Designing a minibinder against a seed plant PCI domain protein

A tryptophan stands out from a long helix of this target, a PCI domain-containing protein from seed plants (Spermatophyta). Leucines, methionines and isoleucines line the helix around it, and charged residues lie nearby. All structures and outcomes described here come from computer prediction, and none has been measured.

Target sequence: MDIEQKQADFIDHFVKQGSASKGLALSTVVVEATSHPSLFAFSEILAVPNVVELEGTEHSVYLDVLRLFAYGTWSDYKSNAGRLPQLTPDQILKLKQLTVLTLAETNKVLPYDQLMHELDVTNVRELEDFLINECMYAGIVRGKLDQLRRCFEVQFAAGRDLRPGQLGNMIQTLSNWLSTSDNMLSSIQEKIKWADTMSESDKKHKKDVEEKAEEVKKFIFKQADIDLRGHEEINSESGGVMDYEEDRSRPKRRRHPLS

Starting binder, a helical protein of 92 residues: MKREIEILKKIKRTLKSASPEKRIKLIRVLNKTLISILKETTSSSIIIMVKRLMMEYQYEGGFPEGVLNDVYVEIIQKRIDELIKILERKSR

Folding the sequences together gives this model.
Amino acid sequence: MDIEQKQADFIDHFVKQGSASKGLALSTVVVEATSHPSLFAFSEILAVPNVVELEGTEHSVYLDVLRLFAYGTWSDYKSNAGRLPQLTPDQILKLKQLTVLTLAETNKVLPYDQLMHELDVTNVRELEDFLINECMYAGIVRGKLDQLRRCFEVQFAAGRDLRPGQLGNMIQTLSNWLSTSDNMLSSIQEKIKWADTMSESDKKHKKDVEEKAEEVKKFIFKQADIDLRGHEEINSESGGVMDYEEDRSRPKRRRHPLS
Amino acid sequence: MKREIEILKKIKRTLKSASPEKRIKLIRVLNKTLISILKETTSSSIIIMVKRLMMEYQYEGGFPEGVLNDVYVEIIQKRIDELIKILERKSR
Repeated sequence: MDIEQKQADFIDHFVKQGSASKGLALSTVVVEATSHPSLFAFSEILAVPNVVELEGTEHSVYLDVLRLFAYGTWSDYKSNAGRLPQLTPDQILKLKQLTVLTLAETNKVLPYDQLMHELDVTNVRELEDFLINECMYAGIVRGKLDQLRRCFEVQFAAGRDLRPGQLGNMIQTLSNWLSTSDNMLSSIQEKIKWADTMSESDKKHKKDVEEKAEEVKKFIFKQADIDLRGHEEINSESGGVMDYEEDRSRPKRRRHPLS
Repeated sequence: MKREIEILKKIKRTLKSASPEKRIKLIRVLNKTLISILKETTSSSIIIMVKRLMMEYQYEGGFPEGVLNDVYVEIIQKRIDELIKILERKSR
């Protein structure tokens, strides 16, 4: 059972406890949730009305602890240690696990130096023991330790809570991809239509469609490889479209009703 | 969410065997379905799983068709299956 499915019942449990508790009693709920070995998402607990009501009260520090564990890292705790409750050893472990998840969000390859800095770990053996025993064994990451390159290659990482506003960013990203997909489908259909205007048989047309589909597949594959080198190269690789102009002595845009 | 679950199941079944043009159409339907899910859900588990699926082909925040090769299709199918399982659990 993966960690997202495993934690669902624990999320429901702590939401129920938060709904049944007020004021100082919520501090116990917060400490238990942020210490729990199987809980790594806290935004539903943050949304509980009784928890939201801690804002502006003498107990607001526990709301800040929940925000730290939902969105923050070990470095964030250190920067605010004088303003936050002292964390228990189990909470410190959890926050360092969550820090690894944050680092894994943006890069599949995590240099040991970055990990050691963010986790306050002074040697490689201690880092590798933490990654193996506290992260991989807990099921929140899978990957390969590479001592020669001094990096951790992430194959899987559990997700963390989204910051407020990031949900809108996700929807916008998906919407942008719809437009990109529409443009790609239109480009394929225009290449098919252009090939149809050539003095070649229907057989050759069908073969040409498969060749152009392979070219798009190769383009897609090259952009996946380019993910390691940077985003801006995507548009430069599509410039190969100009190679068609000798069969089509004029630039022309072809539209297809599909998409 | 019953409609979205049915759509996801159809995509999971057909994505690997689809032609490149049909895969792009299926990814469009997937992305529309994910938008619908995100607009209707308050569940952290569902939102996190959608984000995880997006990360499988959003490594550089780039164009998602780069991950439509056969290697990435199997990974995407697995993530779709995981999303289906969480959606079914939350609909009980």

The binder's helices 2 and 3 lie against the target from L167 to L185, a stretch that includes the tryptophan, W177, while helix 5 meets the target's N-terminal helix. Each round mutates the best design so far, called the template, and is compared with it.

Round 1 makes S44L/N69T, and the design is predicted to bind worse. In the binder's helix 3, S44 hydrogen bonds to target S43 and E44. Leucine has no hydroxyl and lies instead against target G159, D161 and L162. The binder shifts, and its R89 loses a salt bridge to target D9. Loop position 69 has no steady contact either way, so the serine's loss is the likelier cause.

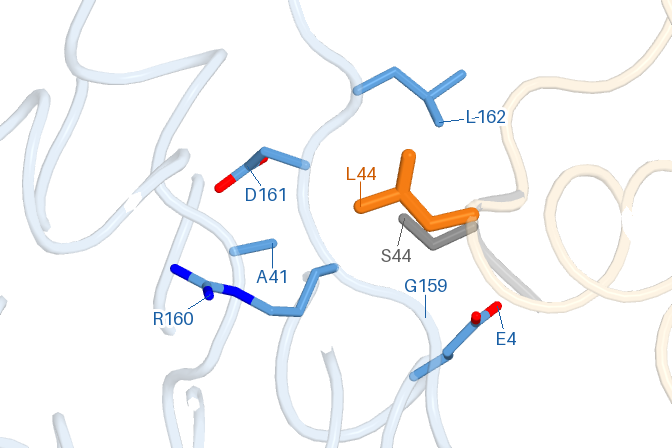
S44L near target G159, D161 and L162, with the old binder overlaid on the new position, the old side chain gray, the new one orange and target residues blue. Only one of the repeated predictions is pictured each time, with dashes for its possible hydrogen bonds; the text counts only contacts that most of the models share.

With K25R/G66A in round 2, predicted binding is unchanged. Arginine in helix 2 rests on target L185 as lysine did, with a similar long, positive side chain. Position 66 in helix 4 stays clear of the target.

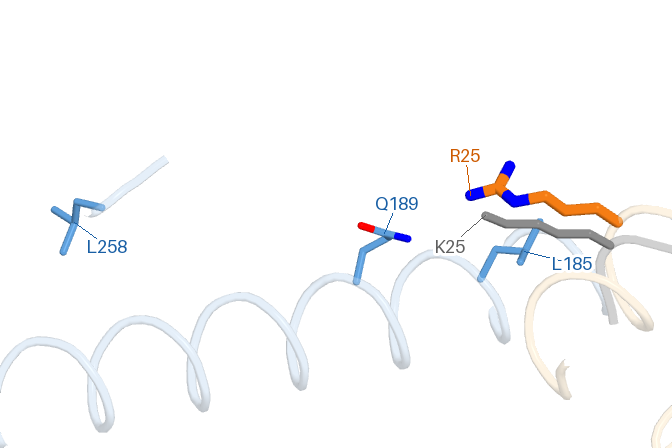
K25R beside target L185 and Q189.

Round 3 brings V50R/Y59H, which is expected to reduce affinity sharply. In helix 3, V50 sits against target M170, whereas arginine only grazes it, and the binder's I47 loses that methionine too. Histidine keeps the tyrosine's contact with target K108. A bulky charge in a hydrophobic patch probably does the damage, though neither mutation is tested alone.

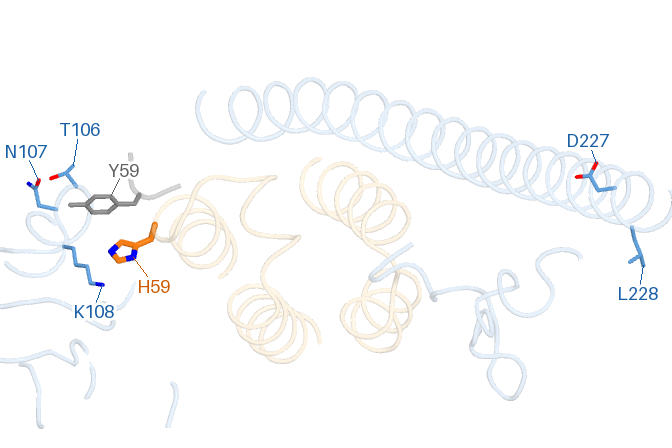
Y59H with target T106, N107 and K108.

In round 4, L38D/K90L makes the design far less likely to bind, by the model. L38 in helix 2 had nestled among target L167, M170 and I171, and K90 in helix 5 had paired with target D12. The mutant has no reliable predicted placement, so its contacts cannot be read. Burying a carboxylate among nonpolar side chains should be costly, and removing the lysine's charge may add to the loss.

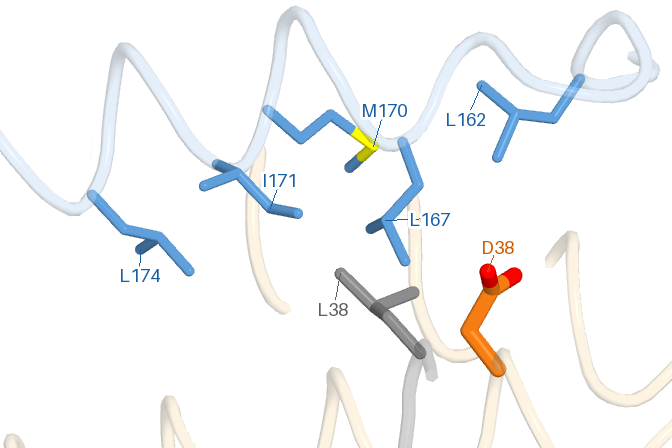
L38D with target L167, M170 and I171.

Round 5, M54I/P64Q/E65F, leaves predicted binding about the same. The shorter isoleucine in helix 3 gives up target T173 but keeps M170, L174 and W177, apparently preserving enough hydrophobic contact. In helix 4, Q64 brushes target M184, while F65 loses the glutamate's contact with it.

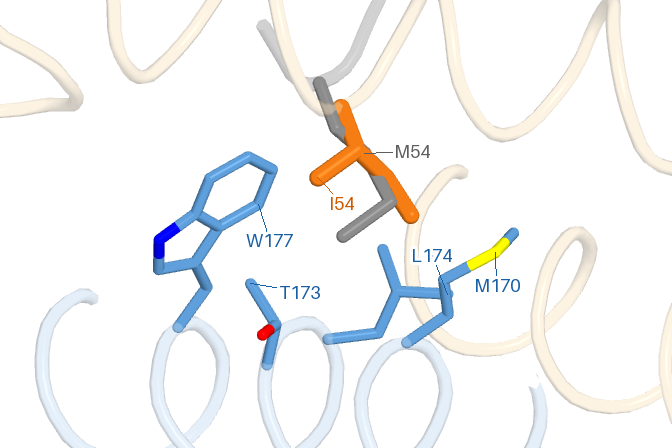
M54I among target M170, T173, L174 and W177.

K39A/G66L follows in round 6 and is predicted to bind about as well as the template. Alanine in helix 2 no longer reaches target I171, and position 66 again makes no steady contact. The binder shifts, with M54 leaving target W177 and I27 arriving there. The lysine seems dispensable.

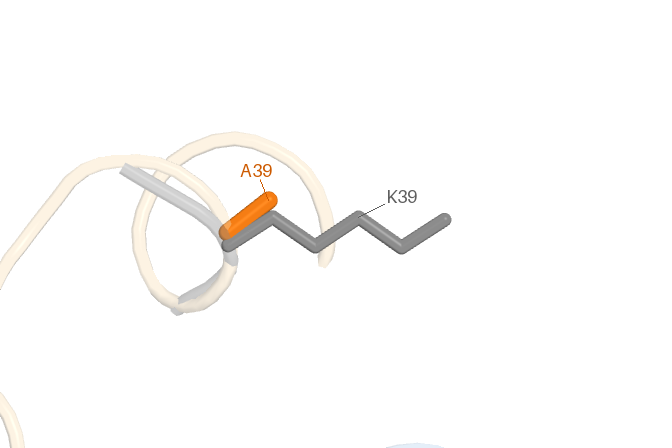
K39A, with the old binder overlaid on the new position and no target residue near enough to draw.

For E65V/V67T in round 7, expected affinity holds level. Valine drops the glutamate's contact with target M184, and position 67, also in helix 4, is away from the target before and after. The binder moves again, so a shift need not carry a penalty.

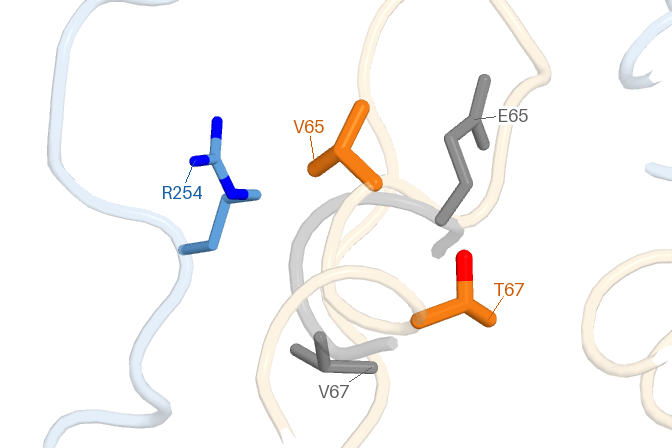
E65V/V67T near target R254, with the old binder overlaid on the new position.

Round 8 combines L34I/S44Q/Q58R, and the design is predicted to bind more weakly. Isoleucine in helix 2 keeps the contact with target L174. Glutamine at 44 is polar but loses the serine's hydrogen bonds, perhaps because it is too long. In helix 3, R58 only skims target W177, against which Q58 had rested. The binder shifts and K90 parts from target D12. Either of the last two mutations could be responsible.

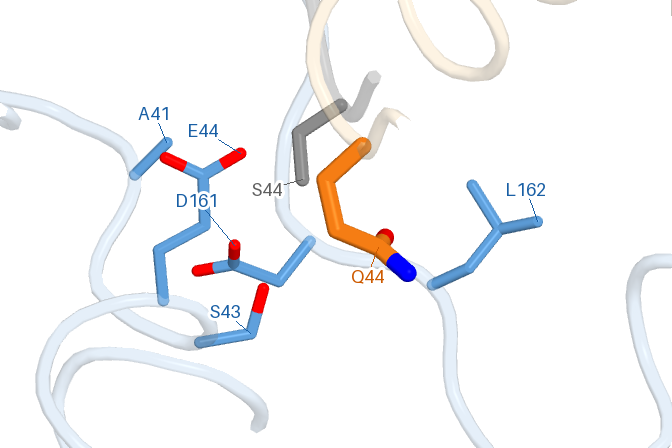
S44Q near target S43, E44 and L162.

After I48L/E60Q/E65Q in round 9, predicted binding is essentially unchanged. Leucine in helix 3 covers target G159 and R160 as its isomer did. Position 60, in the same helix, has no steady partner, and Q65 keeps only a light touch on target M184.

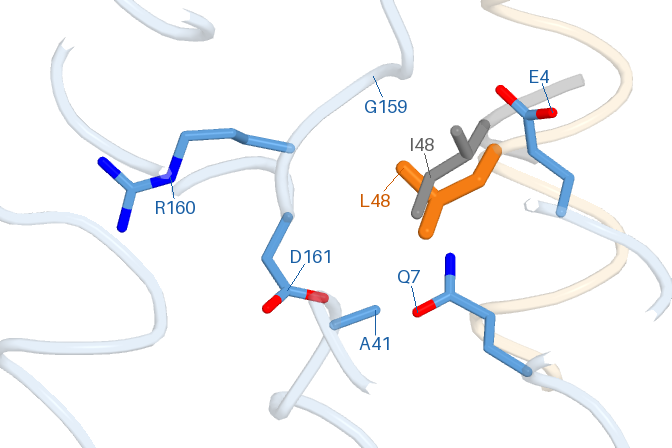
I48L beside target G159 and R160.

Round 10 makes R23K/L34M, with no expected change in affinity. Both lie in helix 2. Position 23 stays out of the interface, and methionine takes over the leucine's contact with target L174, suggesting some freedom in the shape of this nonpolar side chain.

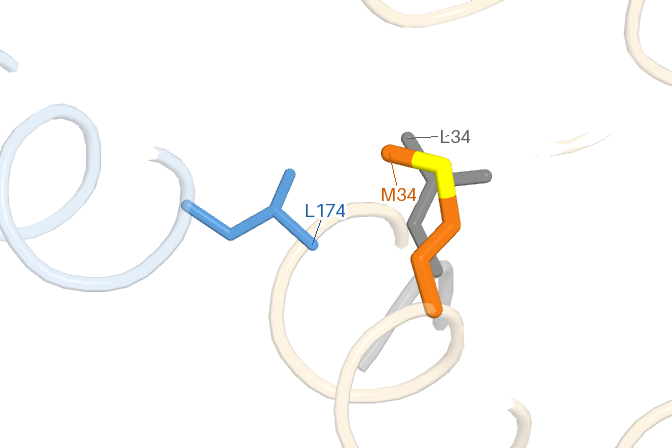
L34M against target L174.

With S44L/F63W/V67W in round 11, predicted binding is reduced. Loop residue F63 had touched target T180 and M184. Tryptophan lies against W177, T180 and S181 and hydrogen bonds to the W177 backbone, while W67 finds no partner. L44 again trades the serine's hydrogen bonds for contact with target L162, and the binder shifts. Every replacement of S44 has accompanied a setback, which points to the serine, although it is never changed alone.

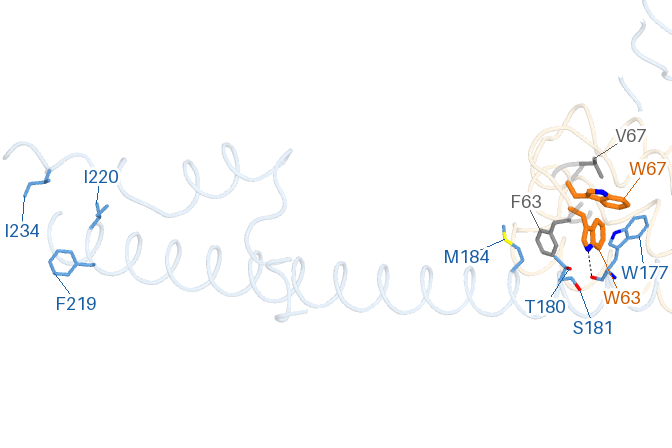
F63W/V67W with target W177, T180, S181 and M184.

Round 12 introduces Y59E/E60Q, and the design is predicted to bind better. Tyrosine merely leaned on target K108, whereas glutamate forms a salt bridge with it. Q60 makes no steady contact and was part of a neutral change in round 9, so the new charge pair is the likelier source of the gain. Elsewhere, binder S45 hydrogen bonds to the backbone of target E4, and binder R52 pairs with target D2. This design becomes the template.

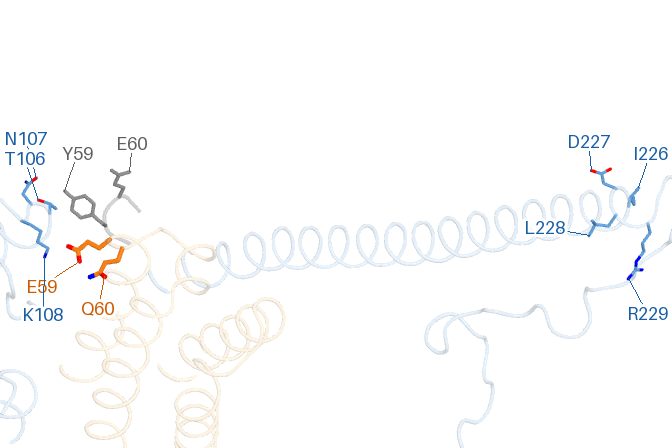
Y59E/E60Q near target T106, N107 and K108.

E21D/E65D/K90R, in round 13, is predicted to bind no better or worse than the new template. The shorter aspartate at 21, in helix 2, loses a hydrogen bond to target Q189, and D65 hardly reaches target M184. R90 keeps the salt bridge to target D12 and adds one to E44, while binder R52 loses its link to target D2. These changes may cancel, or each may matter little.

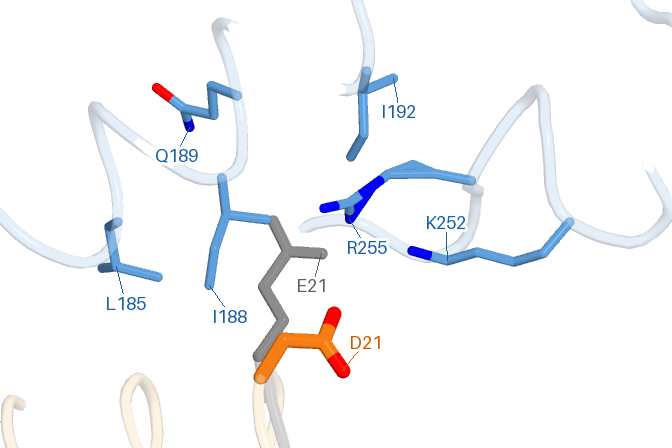
E21D near target L185, I188 and Q189.

Round 14 makes I48L/M49L/M55R, all in helix 3, and is expected to enhance affinity. M55 only brushed target E105, but arginine donates a hydrogen bond to the backbone of A104, and its charge may suit the neighboring glutamate. L48 keeps target G159 while losing E4 and R160, and position 49 trades a faint contact with D2 for one with E4. Binder R79 also gains a salt bridge to target D2. With I48L part of a neutral change earlier, M55R is the most plausible contributor, though it is not isolated. All three mutations join the template.

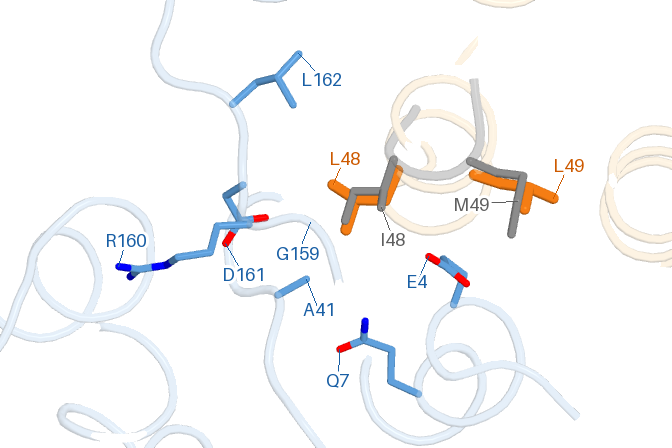
I48L/M49L with target E4, G159 and R160.

In round 15, R28K/K32R/F63M leaves predicted binding where it was. In helix 2, K28 preserves the salt bridge to target D182 while moving from S181 to L178, and R32 rests on L178 as lysine did. M63 barely reaches target T180, where phenylalanine had covered both it and W177.

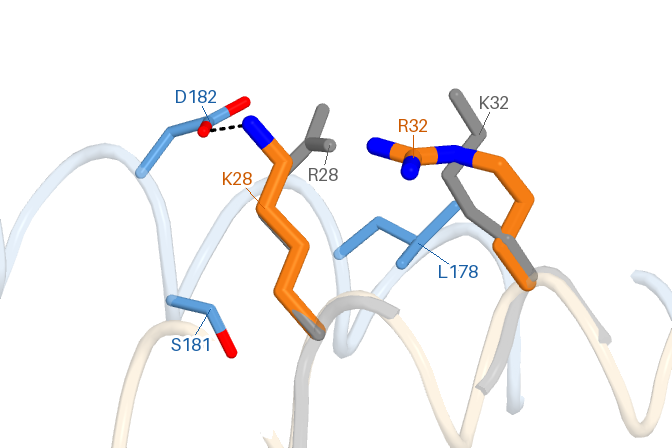
R28K/K32R beside target L178, S181 and D182.

Round 16 makes R28K/F63M, and predicted binding is again unchanged. K28 still pairs with target D182, and M63 now lies against W177. Comparison with the previous round suggests that lysine and arginine serve equally well at 32.

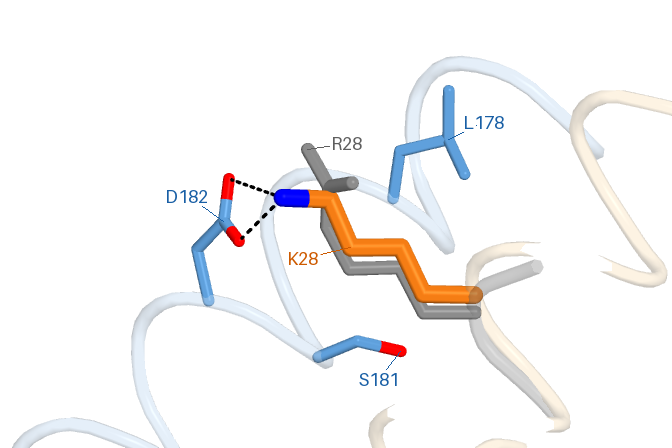
R28K beside target L178, S181 and D182.

The best design is the template from round 14, carrying I48L/M49L/M55R/Y59E/E60Q. It is predicted to bind far more tightly than the starting binder, with a confidently modelled interface.

Final sequence: MKREIEILKKIKRTLKSASPEKRIKLIRVLNKTLISILKETTSSSIILLVKRLMREYQEQGGFPEGVLNDVYVEIIQKRIDELIKILERKSR

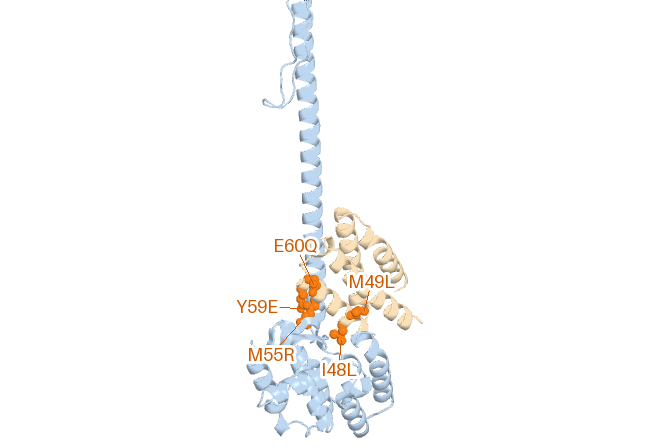
The final complex, with the target pale blue, the binder pale orange and side chains that differ from the start as orange spheres.

The predictions favor a hydrophobic center that covers target L167, M170, I171, L174 and W177. The binder supplies it through L34, I35, L38, I47, V50 and M54, with Y57 and Q58 against the tryptophan, and I24 extends it to M184 and L185. Methionine at 34 and isoleucine at 54 are tolerated, but designs with a charge at 38 or 50 fare much worse. A small serine at 44, hydrogen bonding to target E44, appears preferable to leucine or glutamine.

Around that center, the predictions favor complementary polar side chains: lysine or arginine at 28 for target D182 and at 90 for D12, and arginine at 55 for the A104 backbone. Binder K51 and R52 pair with target E105 and E4 in the final model, though neither is varied. Glutamate at 59 seems to suit target K108, although it registers as a contact rather than a salt bridge in the final model. Position 39 and helix 4 appear to offer little gain. The changes to avoid are charges in the hydrophobic center and larger residues at 44.